Designing an antibody Fv against a mixed-charge helical surface on a Paenibacillus YdeI/OmpD-associated protein

The target is a Paenibacillus protein annotated as a bacteriocin-protection, YdeI or OmpD-associated protein, and the site of interest lies mostly on its helices. The chemical problem is one of mixture. V11, L48, F51 and L55 offer a greasy surface that a binder could bury, but acids (E13, E18, E19, E49, D56) and bases (R15, R20, K52) crowd around it, often side by side. A charge placed to meet one partner may therefore sit close to a residue of its own sign.

Each change in binding was computed, not measured, and the structures are models too. The binder is an antibody Fv, with heavy-chain residues marked H: and light-chain residues L:, each chain numbered sequentially from its first residue. Target residues carry no prefix.

Target sequence: MDYDSFKIDSVIEQRLQEERQVYENFLAFPVLYKRVRIDTIQSNKNQLEVFKSRLDKFIINTKENKMYGQWHDHGRLLDYQ

Starting binder: VH: EVQLVESGGGLVQPGGSLRLSCAASGFLILLFSIHWVRQAPGKGLEWVGWIRAQDDKTDYADSVKGRFTISADTSKNTAYLQMNSLRAEDTAVYYCARRELSGLYWGQGTLVTVSS VL: DIQMTQSPSSLSASVGDRVTITCRASQDISIFFAWYQQKPGKAPKLLIYSATSLQSGVPSRFSGSGSGTDFTLTISSLQPEDFATYYCQQSSSTPFTFGQGTKVEIK

In silico complex, binder last:
């Protein structure tokens, strides 16, 4: 993966900024977690129902300041901080 | 191309009702929030309310609560502003807008005139 | 509700001038802030979002600065098409609120 090329889909970015609490919690999460979650959402943007469901889950958990799912990669992405 | 086109404005008597439409193209309203903002002639901008089409969450300015209702029909990619118990002070150009991060991307507006 | 206070309410300037408009929020709104330009008979146009980010298609002579409570729009070299009314807006919490506007007129 190109270490400087990760980009957030504009729909995801819009949703993250809709509520101040969500955005502030998102900014505080580990970079690796955010990249894993966002990639699983935006890799499915052509499957609208899957995209919406994953985005809604990410927003709800982010609002609650909770991380979920498997996101560790044995340190591979941590080297990009 | 992202567009928002308001329609349904016109002349209405005090106490009357009117429904405005906000037809969106170039994006899915299911994935965004839609806001209504109005501007009385020669005056500043006043936020009216919003809807999040994902879960139909809404909120309204105090000046319109109980009289105005915002809804969305995602199958038609259209949001609506139902205005009831209209008053002279509701006379304004009504804009719909999609939230663009911290700001708004606006339609062209539709004029509502509440007068005898 | 969060009050937004713009200054000045109006100003006169010449083509080529540097113009500065300020906006103050009654409480901290972080970067949940935008600037709009509005010409007579037209819808507002987004200039600056997230306090400092230039909207696509907006000329680079426009810039925004600030965070928290104090925000500034700067036009580095005023052009004939920039004579308009400018509004600030907070989106930190509902109801979204706007400044009263700043009318920029030709001198």
């Amino acid at each position: 993966m190109d270490y400087d090329s990760f980009k957030i889909d504009s729909v995801i970015e819009q949703r993250l900024q809709e509520e101040r609490q969500v955005y502030e919690n998102f900014l505080a999460f580990p970079v690796l977690y955010k990249r894993v979650r966002i990639d699983t959402i935006q890799s499915n943007k052509n499957q609208l129902e899957v995209f919406k469901s994953r985005l809604d889950k990410f927003i709800i958990n982010t609002k609650e300041n909770k991380m979920y799912g498997q996101w560790h990669d044995h340190g591979r992405l941590l080297d990009y901080q | 191309e992202v567009q928002l086109v308001e329609s349904g404005g016109g002349l209405v008597q005090p106490g009357g009702s009117l429904r405005l439409s906000c037809a969106a193209s170039g994006f899915l309203i299911l994935l965004f929030s839609i806001h209504w903002v109005r501007q009385a002639p020669g005056k500043g901008l006043e936020w009216v309310g919003w809807i999040r089409a994902q879960d139909d969450k809404t909120d309204y300015a105090d000046s319109v609560k109980g009289r105005f209702t915002i809804s969305a029909d995602t199958s038609k990619n259209t949001a609506y502003l139902q205005m009831n118990s209209l008053r002279a002070e509701d006379t304004a150009v009504y804009y719909c807008a999609r939230r663009e991060l911290s700001g708004l991307y606006w339609g062209q507006g539709t004029l509502v005139t509440v007068s005898s | 509700d969060i009050q937004m206070t713009q200054s000045p309410s109006s100003l006169s300037a010449s083509v080529g001038d540097r113009v500065t408009i300020t906006c103050r929020a009654s409480q901290d709104i972080s970067i949940f802030f935008a600037w709009y330009q509005q010409k007579p008979g037209k819808a507002p146009k987004l200039l600056i979002y997230s306090a400092t980010s230039l909207q696509s298609g907006v000329p680079s002579r426009f810039s925004g600065s600030g965070s928290g409570t104090d925000f500034t729009l700067t036009i580095s070299s005023l052009q004939p098409e920039d004579f308009a009314t400018y509004y600030c807006q907070q989106s930190s919490s509902t109801p979204f609120t706007f400044g009263q506007g700043t009318k920029v007129e030709i001198k």

The starting design had no reliably modelled pose, so its contacts cannot be read. It served as the first baseline.

Trial 1 was L:I29->P, in the first light-chain CDR. Predicted affinity for the L:I29->P variant stayed about the same. The model of the variant showed P29 only grazing the target's R20. With so marginal a contact, the residue probably contributes little directly, whether it is isoleucine or proline.

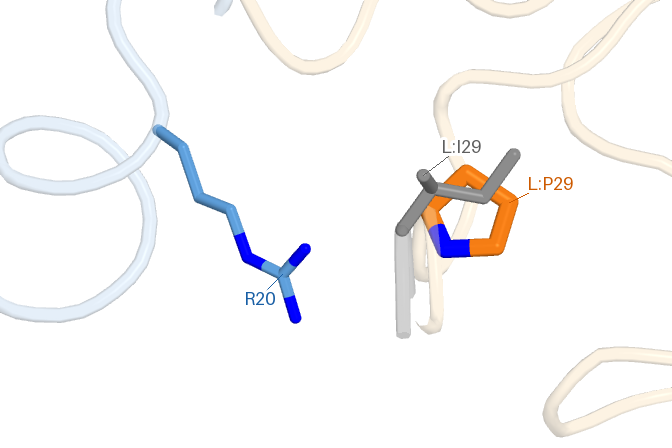
Close-up of L:I29->P near the target's R20, with the old side chain in gray, the new one in orange and the target residue in blue. In every panel, a dashed line is a polar contact in that particular model; the description keeps to bonds found in a majority of the models.

Trial 2 was H:Q54->L, in the second heavy-chain CDR. Affinity of the binder for the target following this replacement, with the baseline as reference, was predicted to decrease. Leucine gives up the polar amide of glutamine, which may matter beside charged residues, but neither version had a dependable pose, so the contacts cannot confirm it.

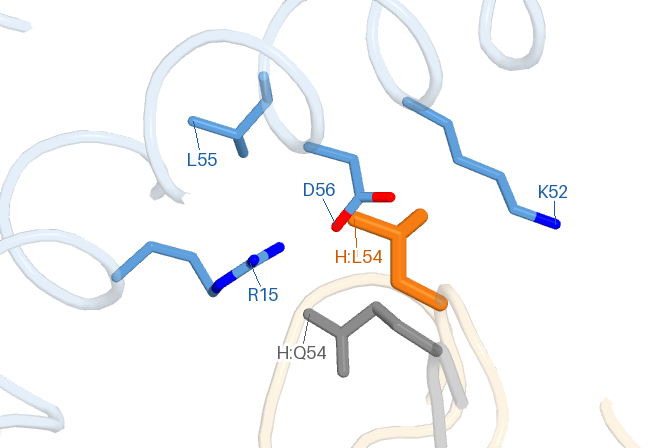
Close-up of H:Q54->L with the target's R15, K52, L55 and D56.

Trial 3 was H:R99->Y, in the third heavy-chain CDR. The binder bearing Y99 was predicted to engage the target less tightly than the baseline did. The replacement removes a positive charge and adds an aromatic ring. Loss of that charge near an acidic residue such as E18 is a plausible cause, though again no trustworthy contacts were available on either side of the change.

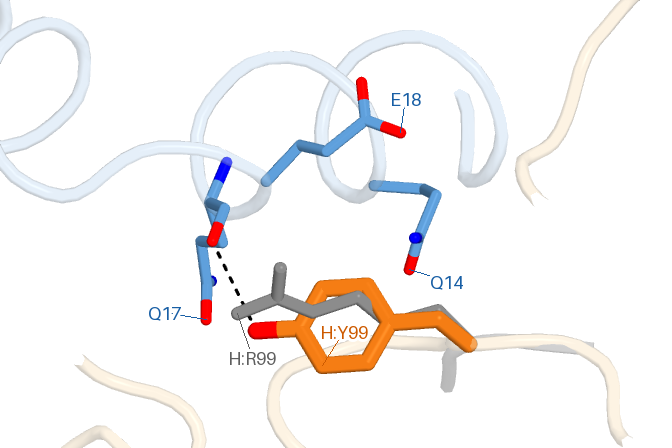
Close-up of H:R99->Y with the target's Q14, Q17 and E18.

Trial 4 combined H:L28->T+H:Q54->L+L:F32->Y, touching the first two heavy-chain CDRs and the first light-chain CDR. Predicted affinity for the triple variant went down. H:Q54->L had already been unfavorable alone, and may have been so here, but the trial cannot divide the loss among the three, and the poses were too uncertain to help.

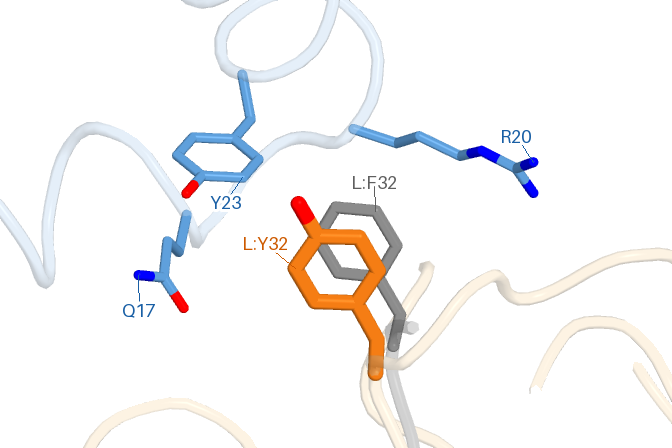
Close-up of L:F32->Y with the target's Q17, R20 and Y23.

Trial 5 was L:S50->D, in the second light-chain CDR. Affinity of the binder for the target following this replacement, with the baseline as reference, was predicted to decrease. It exchanges a small neutral side chain for an acid. Without a firm pose before or after, the contacts do not explain the result.

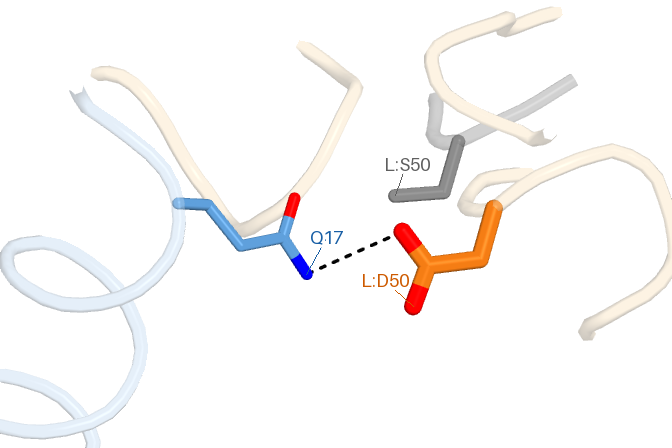
Close-up of L:S50->D with the target's Q17.

Trial 6 combined H:L28->S+H:L101->S+L:I31->L. The binder bearing all three was predicted to engage the target less tightly than the baseline did. Two of the replacements turn a heavy-chain leucine into a small polar serine, so lost hydrophobic surface is a reasonable suspicion. No pose was firm enough to test it, and no single replacement can be blamed.

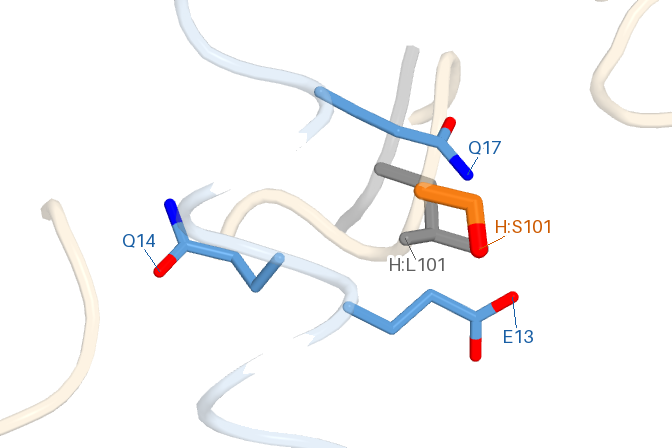
Close-up of H:L101->S with the target's E13, Q14 and Q17.

Trial 7 was H:L30->E, in the first heavy-chain CDR. Predicted affinity for the H:L30->E variant went up, and it became the new baseline. The variant's pose, unlike its predecessor's, could be read: E30 formed a salt bridge with the target's K52, while also lying near E49, which has the same charge. The attraction to K52 probably outweighed the repulsion from E49.

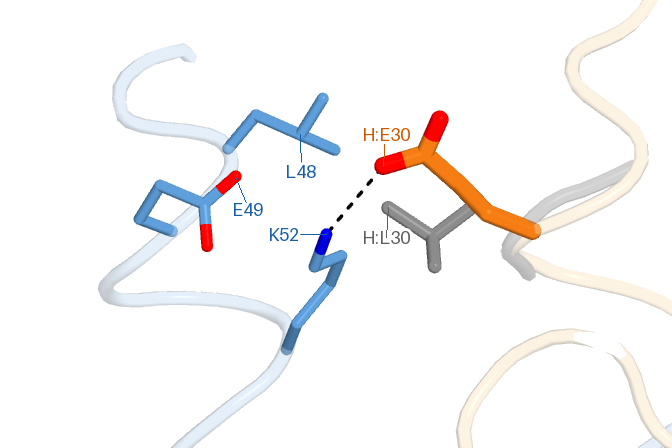
Close-up of H:L30->E with the target's L48, E49 and K52.

Trial 8 was H:L31->E, one position along the same loop. Affinity of the binder for the target following this replacement, with the baseline as reference, was predicted to fall sharply. In the baseline, L31 lay against V11, L48, F51 and K52, in the greasy part of the site. With glutamate there, no reliable pose remained. The likely reason is that a charged side chain is a poor substitute for leucine among V11, L48 and F51, even with K52 nearby.

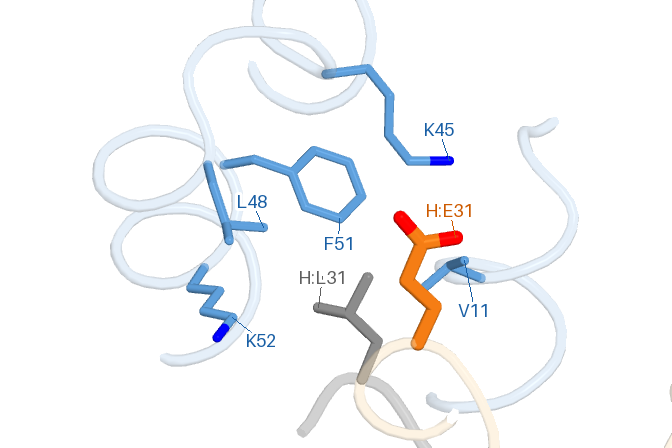
Close-up of H:L31->E with the target's V11, K45, L48, F51 and K52.

Trial 9 was H:R52->Y, in the second heavy-chain CDR. The binder bearing Y52 was predicted to engage the target about as tightly as the baseline did. R52 had made salt bridges with E18 and E19 while sitting close to the like-charged R15. Y52 instead stacked against R15 and hydrogen-bonded to it. Around it, H:R99 gained a salt bridge with E18, while H:Q54 lost hydrogen bonds to R15 and to the backbone of K52, and H:L31 lost its contact with F51. These gains and losses may roughly have cancelled. The baseline kept R52.

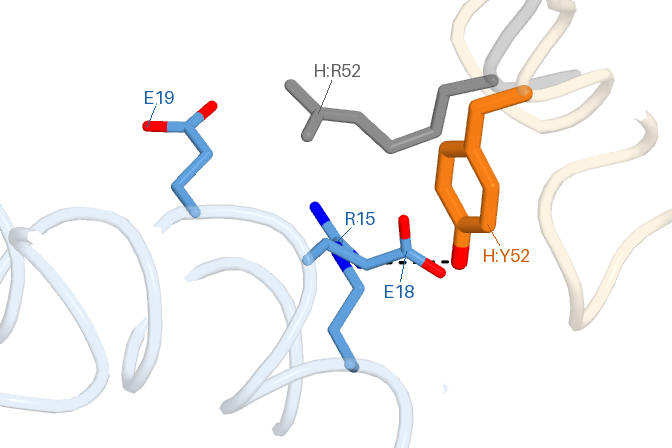
Close-up of H:R52->Y with the target's R15, E18 and E19.

Trial 10 combined H:L28->Y+H:Q54->E+L:F32->K. Predicted affinity for the triple variant went down by a large margin. In the baseline, H:L28 merely brushed L48, but H:Q54 hydrogen-bonded to R15, D56 and the backbone of K52, and L:F32 lay against Q17, R20 and Y23. The variant had no reliable pose. One likely contributor is charge: E54 would bring an acid toward D56, and K32 a base toward R20. The trial does not separate the three.

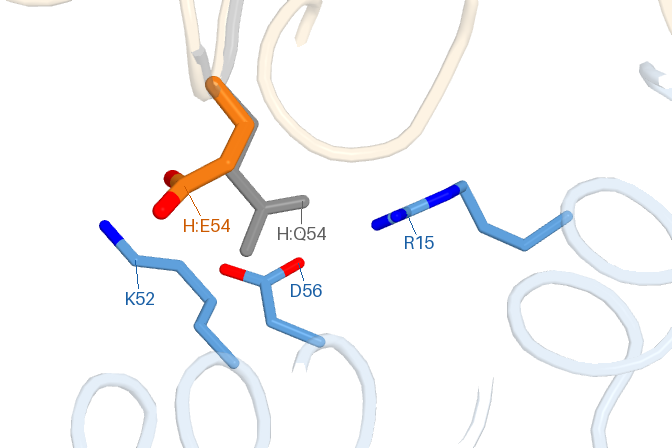
Close-up of H:Q54->E, with the variant laid onto the earlier design's pose, and the target's R15, K52 and D56.

Trial 11 was H:D55->E, in the second heavy-chain CDR. Affinity of the binder for the target following this replacement, with the baseline as reference, was predicted to increase, and the variant became the new baseline. D55 had made no lasting contact with the target. E55 formed a salt bridge with R15, despite lying near the acidic D56. Glutamate carries the same charge on a longer side chain, and that extra reach probably explains the new bridge. H:R99 also gained a salt bridge with E18, while H:Q54 lost its hydrogen bond to R15.

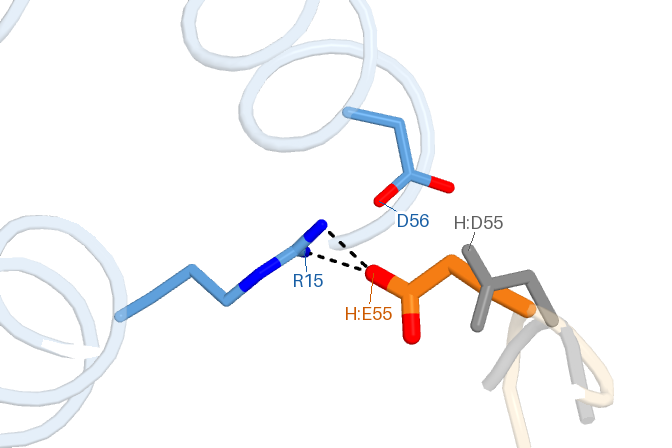
Close-up of H:D55->E with the target's R15 and D56.

Trial 12 combined H:L31->F+H:E100->Q+H:L101->A. The binder bearing all three was predicted to engage the target far less tightly than the baseline did. F31 kept the contacts with V11, L48 and K52 and added F51, and residue 100 touched Q14 only lightly in either form. The clearest local loss was at 101, where leucine had rested against E13 and its backbone had hydrogen-bonded to Q14; alanine only skimmed Q14 and Q17. The smaller side chain is thus a likely contributor, but this trial does not isolate it.

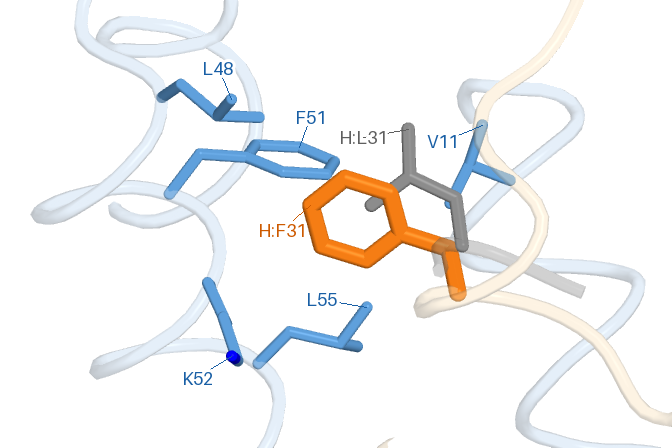
Close-up of H:L31->F with the target's V11, L48, F51, K52 and L55.

Trial 13 combined H:F32->W+H:Q54->M+L:S53->T. Predicted affinity for the triple variant went up, and it became the new baseline. F32 had covered V11 and Q14; W32 covered those and S10 as well. M54 gave up glutamine's hydrogen bond to D56 but kept its contact with K52 and added L55. L:53 made no lasting contact either way. Greater buried surface from the larger tryptophan and the greasy methionine probably helped, though their shares are unknown.

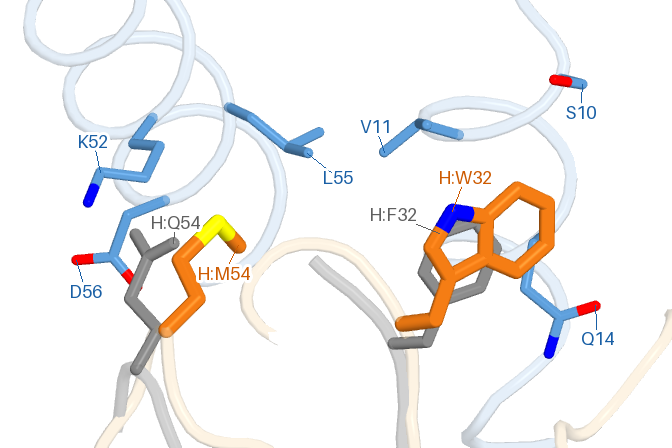
Close-up of H:F32->W and H:Q54->M with the target's S10, V11, Q14, K52, L55 and D56.

Trial 14 combined H:R99->H+L:S30->M+L:F32->P. Affinity of the binder for the target following these replacements, with the baseline as reference, was predicted to fall sharply. R99 had formed a salt bridge with E18, hydrogen-bonded to the backbones of Q17 and E18, and lain against Q14 and E18. L:F32 had covered Q17, R20 and Y23, while L:S30 only grazed R20. The variant had no reliable pose. Histidine is shorter than arginine and less reliably charged, and proline lacks an aromatic ring, so both probably hurt, in unknown proportion.

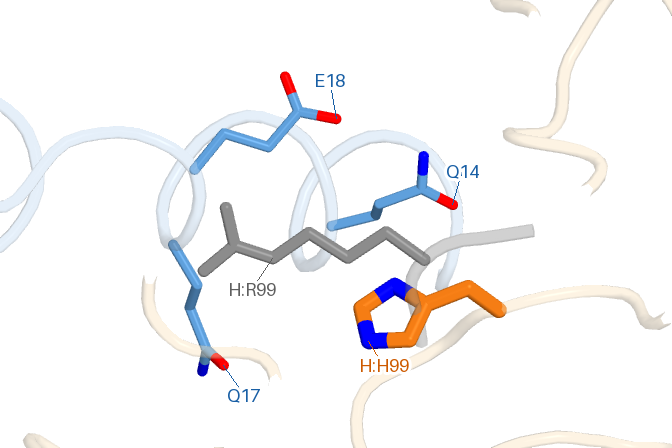
Close-up of H:R99->H with the target's Q14, Q17 and E18.

Trial 15 was L:I31->R, in the first light-chain CDR. The binder bearing R31 was predicted to engage the target about as tightly as the baseline did. I31 had made no lasting contact, and R31 only skimmed Y23. Some neighboring contacts disappeared from the model, including the H:R99 salt bridge with E18, yet the prediction barely moved; the contacts do not explain why.

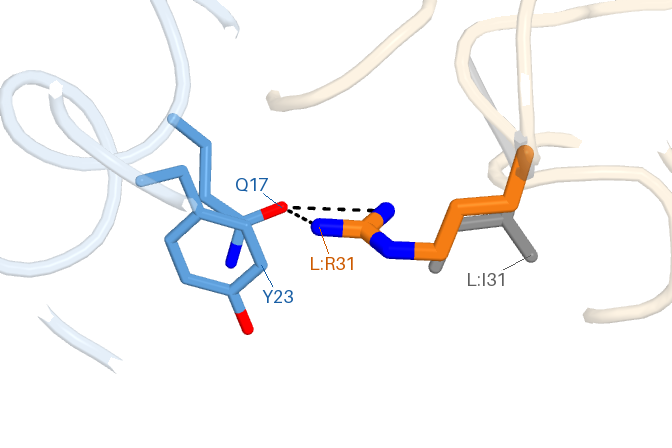
Close-up of L:I31->R with the target's Q17 and Y23.

The best design overall was therefore the one from trial 13, carrying H:L30->E, H:D55->E, H:F32->W, H:Q54->M and L:S53->T. Its predicted affinity was far better than the starting design's, and its modelled pose was a confident one.

Final binder: VH: EVQLVESGGGLVQPGGSLRLSCAASGFLIELWSIHWVRQAPGKGLEWVGWIRAMEDKTDYADSVKGRFTISADTSKNTAYLQMNSLRAEDTAVYYCARRELSGLYWGQGTLVTVSS VL: DIQMTQSPSSLSASVGDRVTITCRASQDISIFFAWYQQKPGKAPKLLIYSATTLQSGVPSRFSGSGSGTDFTLTISSLQPEDFATYYCQQSSSTPFTFGQGTKVEIK

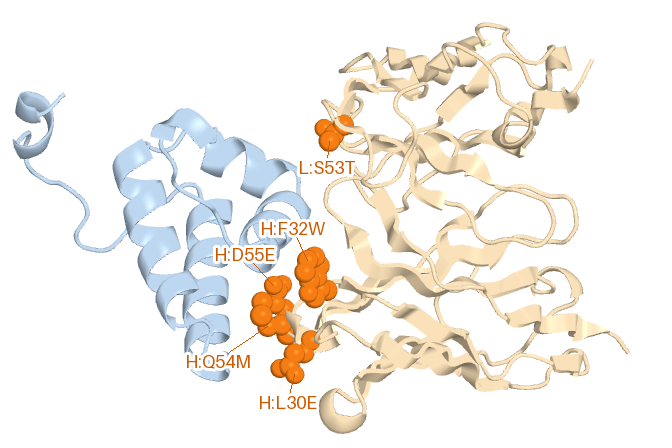
The whole final complex, with the target in pale blue, the binder in pale orange and the side chains that differ from the start as orange spheres.

What the predictions favor is a greasy center with well-placed charges around it. In the first heavy-chain CDR, position 31 wants a hydrophobic side chain against V11, L48 and F51; glutamate there was strongly disfavored, and phenylalanine kept the contacts but was tried only in a losing combination. Position 32 suits a large aromatic over S10, V11 and Q14, and position 30 an acid that reaches K52.

In the second heavy-chain CDR, glutamate at 55 can reach R15 where aspartate did not. Position 52 accepted either arginine, facing E18 and E19, or tyrosine, facing R15. Position 54 is less settled: methionine appeared in a winning combination, leucine lost alone in the starting design, and glutamate lost in company.

In the third, position 99 favors arginine, which meets E18 and the neighboring backbone; tyrosine lost alone, and histidine in a combination. Leucine at 101 looks worth keeping, since serine and alanine both appeared in losing sets.

On the light chain, F32 covers Q17, R20 and Y23, and its tyrosine, lysine and proline replacements all fell in losing combinations. D28, never varied, pairs with R20 in the final model. Aspartate at position 50 is best avoided, while positions 29 and 31 tolerated proline and arginine, respectively, with little predicted change.

The broader caution is to avoid putting charge into the greasy center, trimming side chains that cover the helices, or adding a charge without a clear opposite partner. A nearby like charge seems tolerable when a salt bridge compensates, as at H:E30 and H:E55.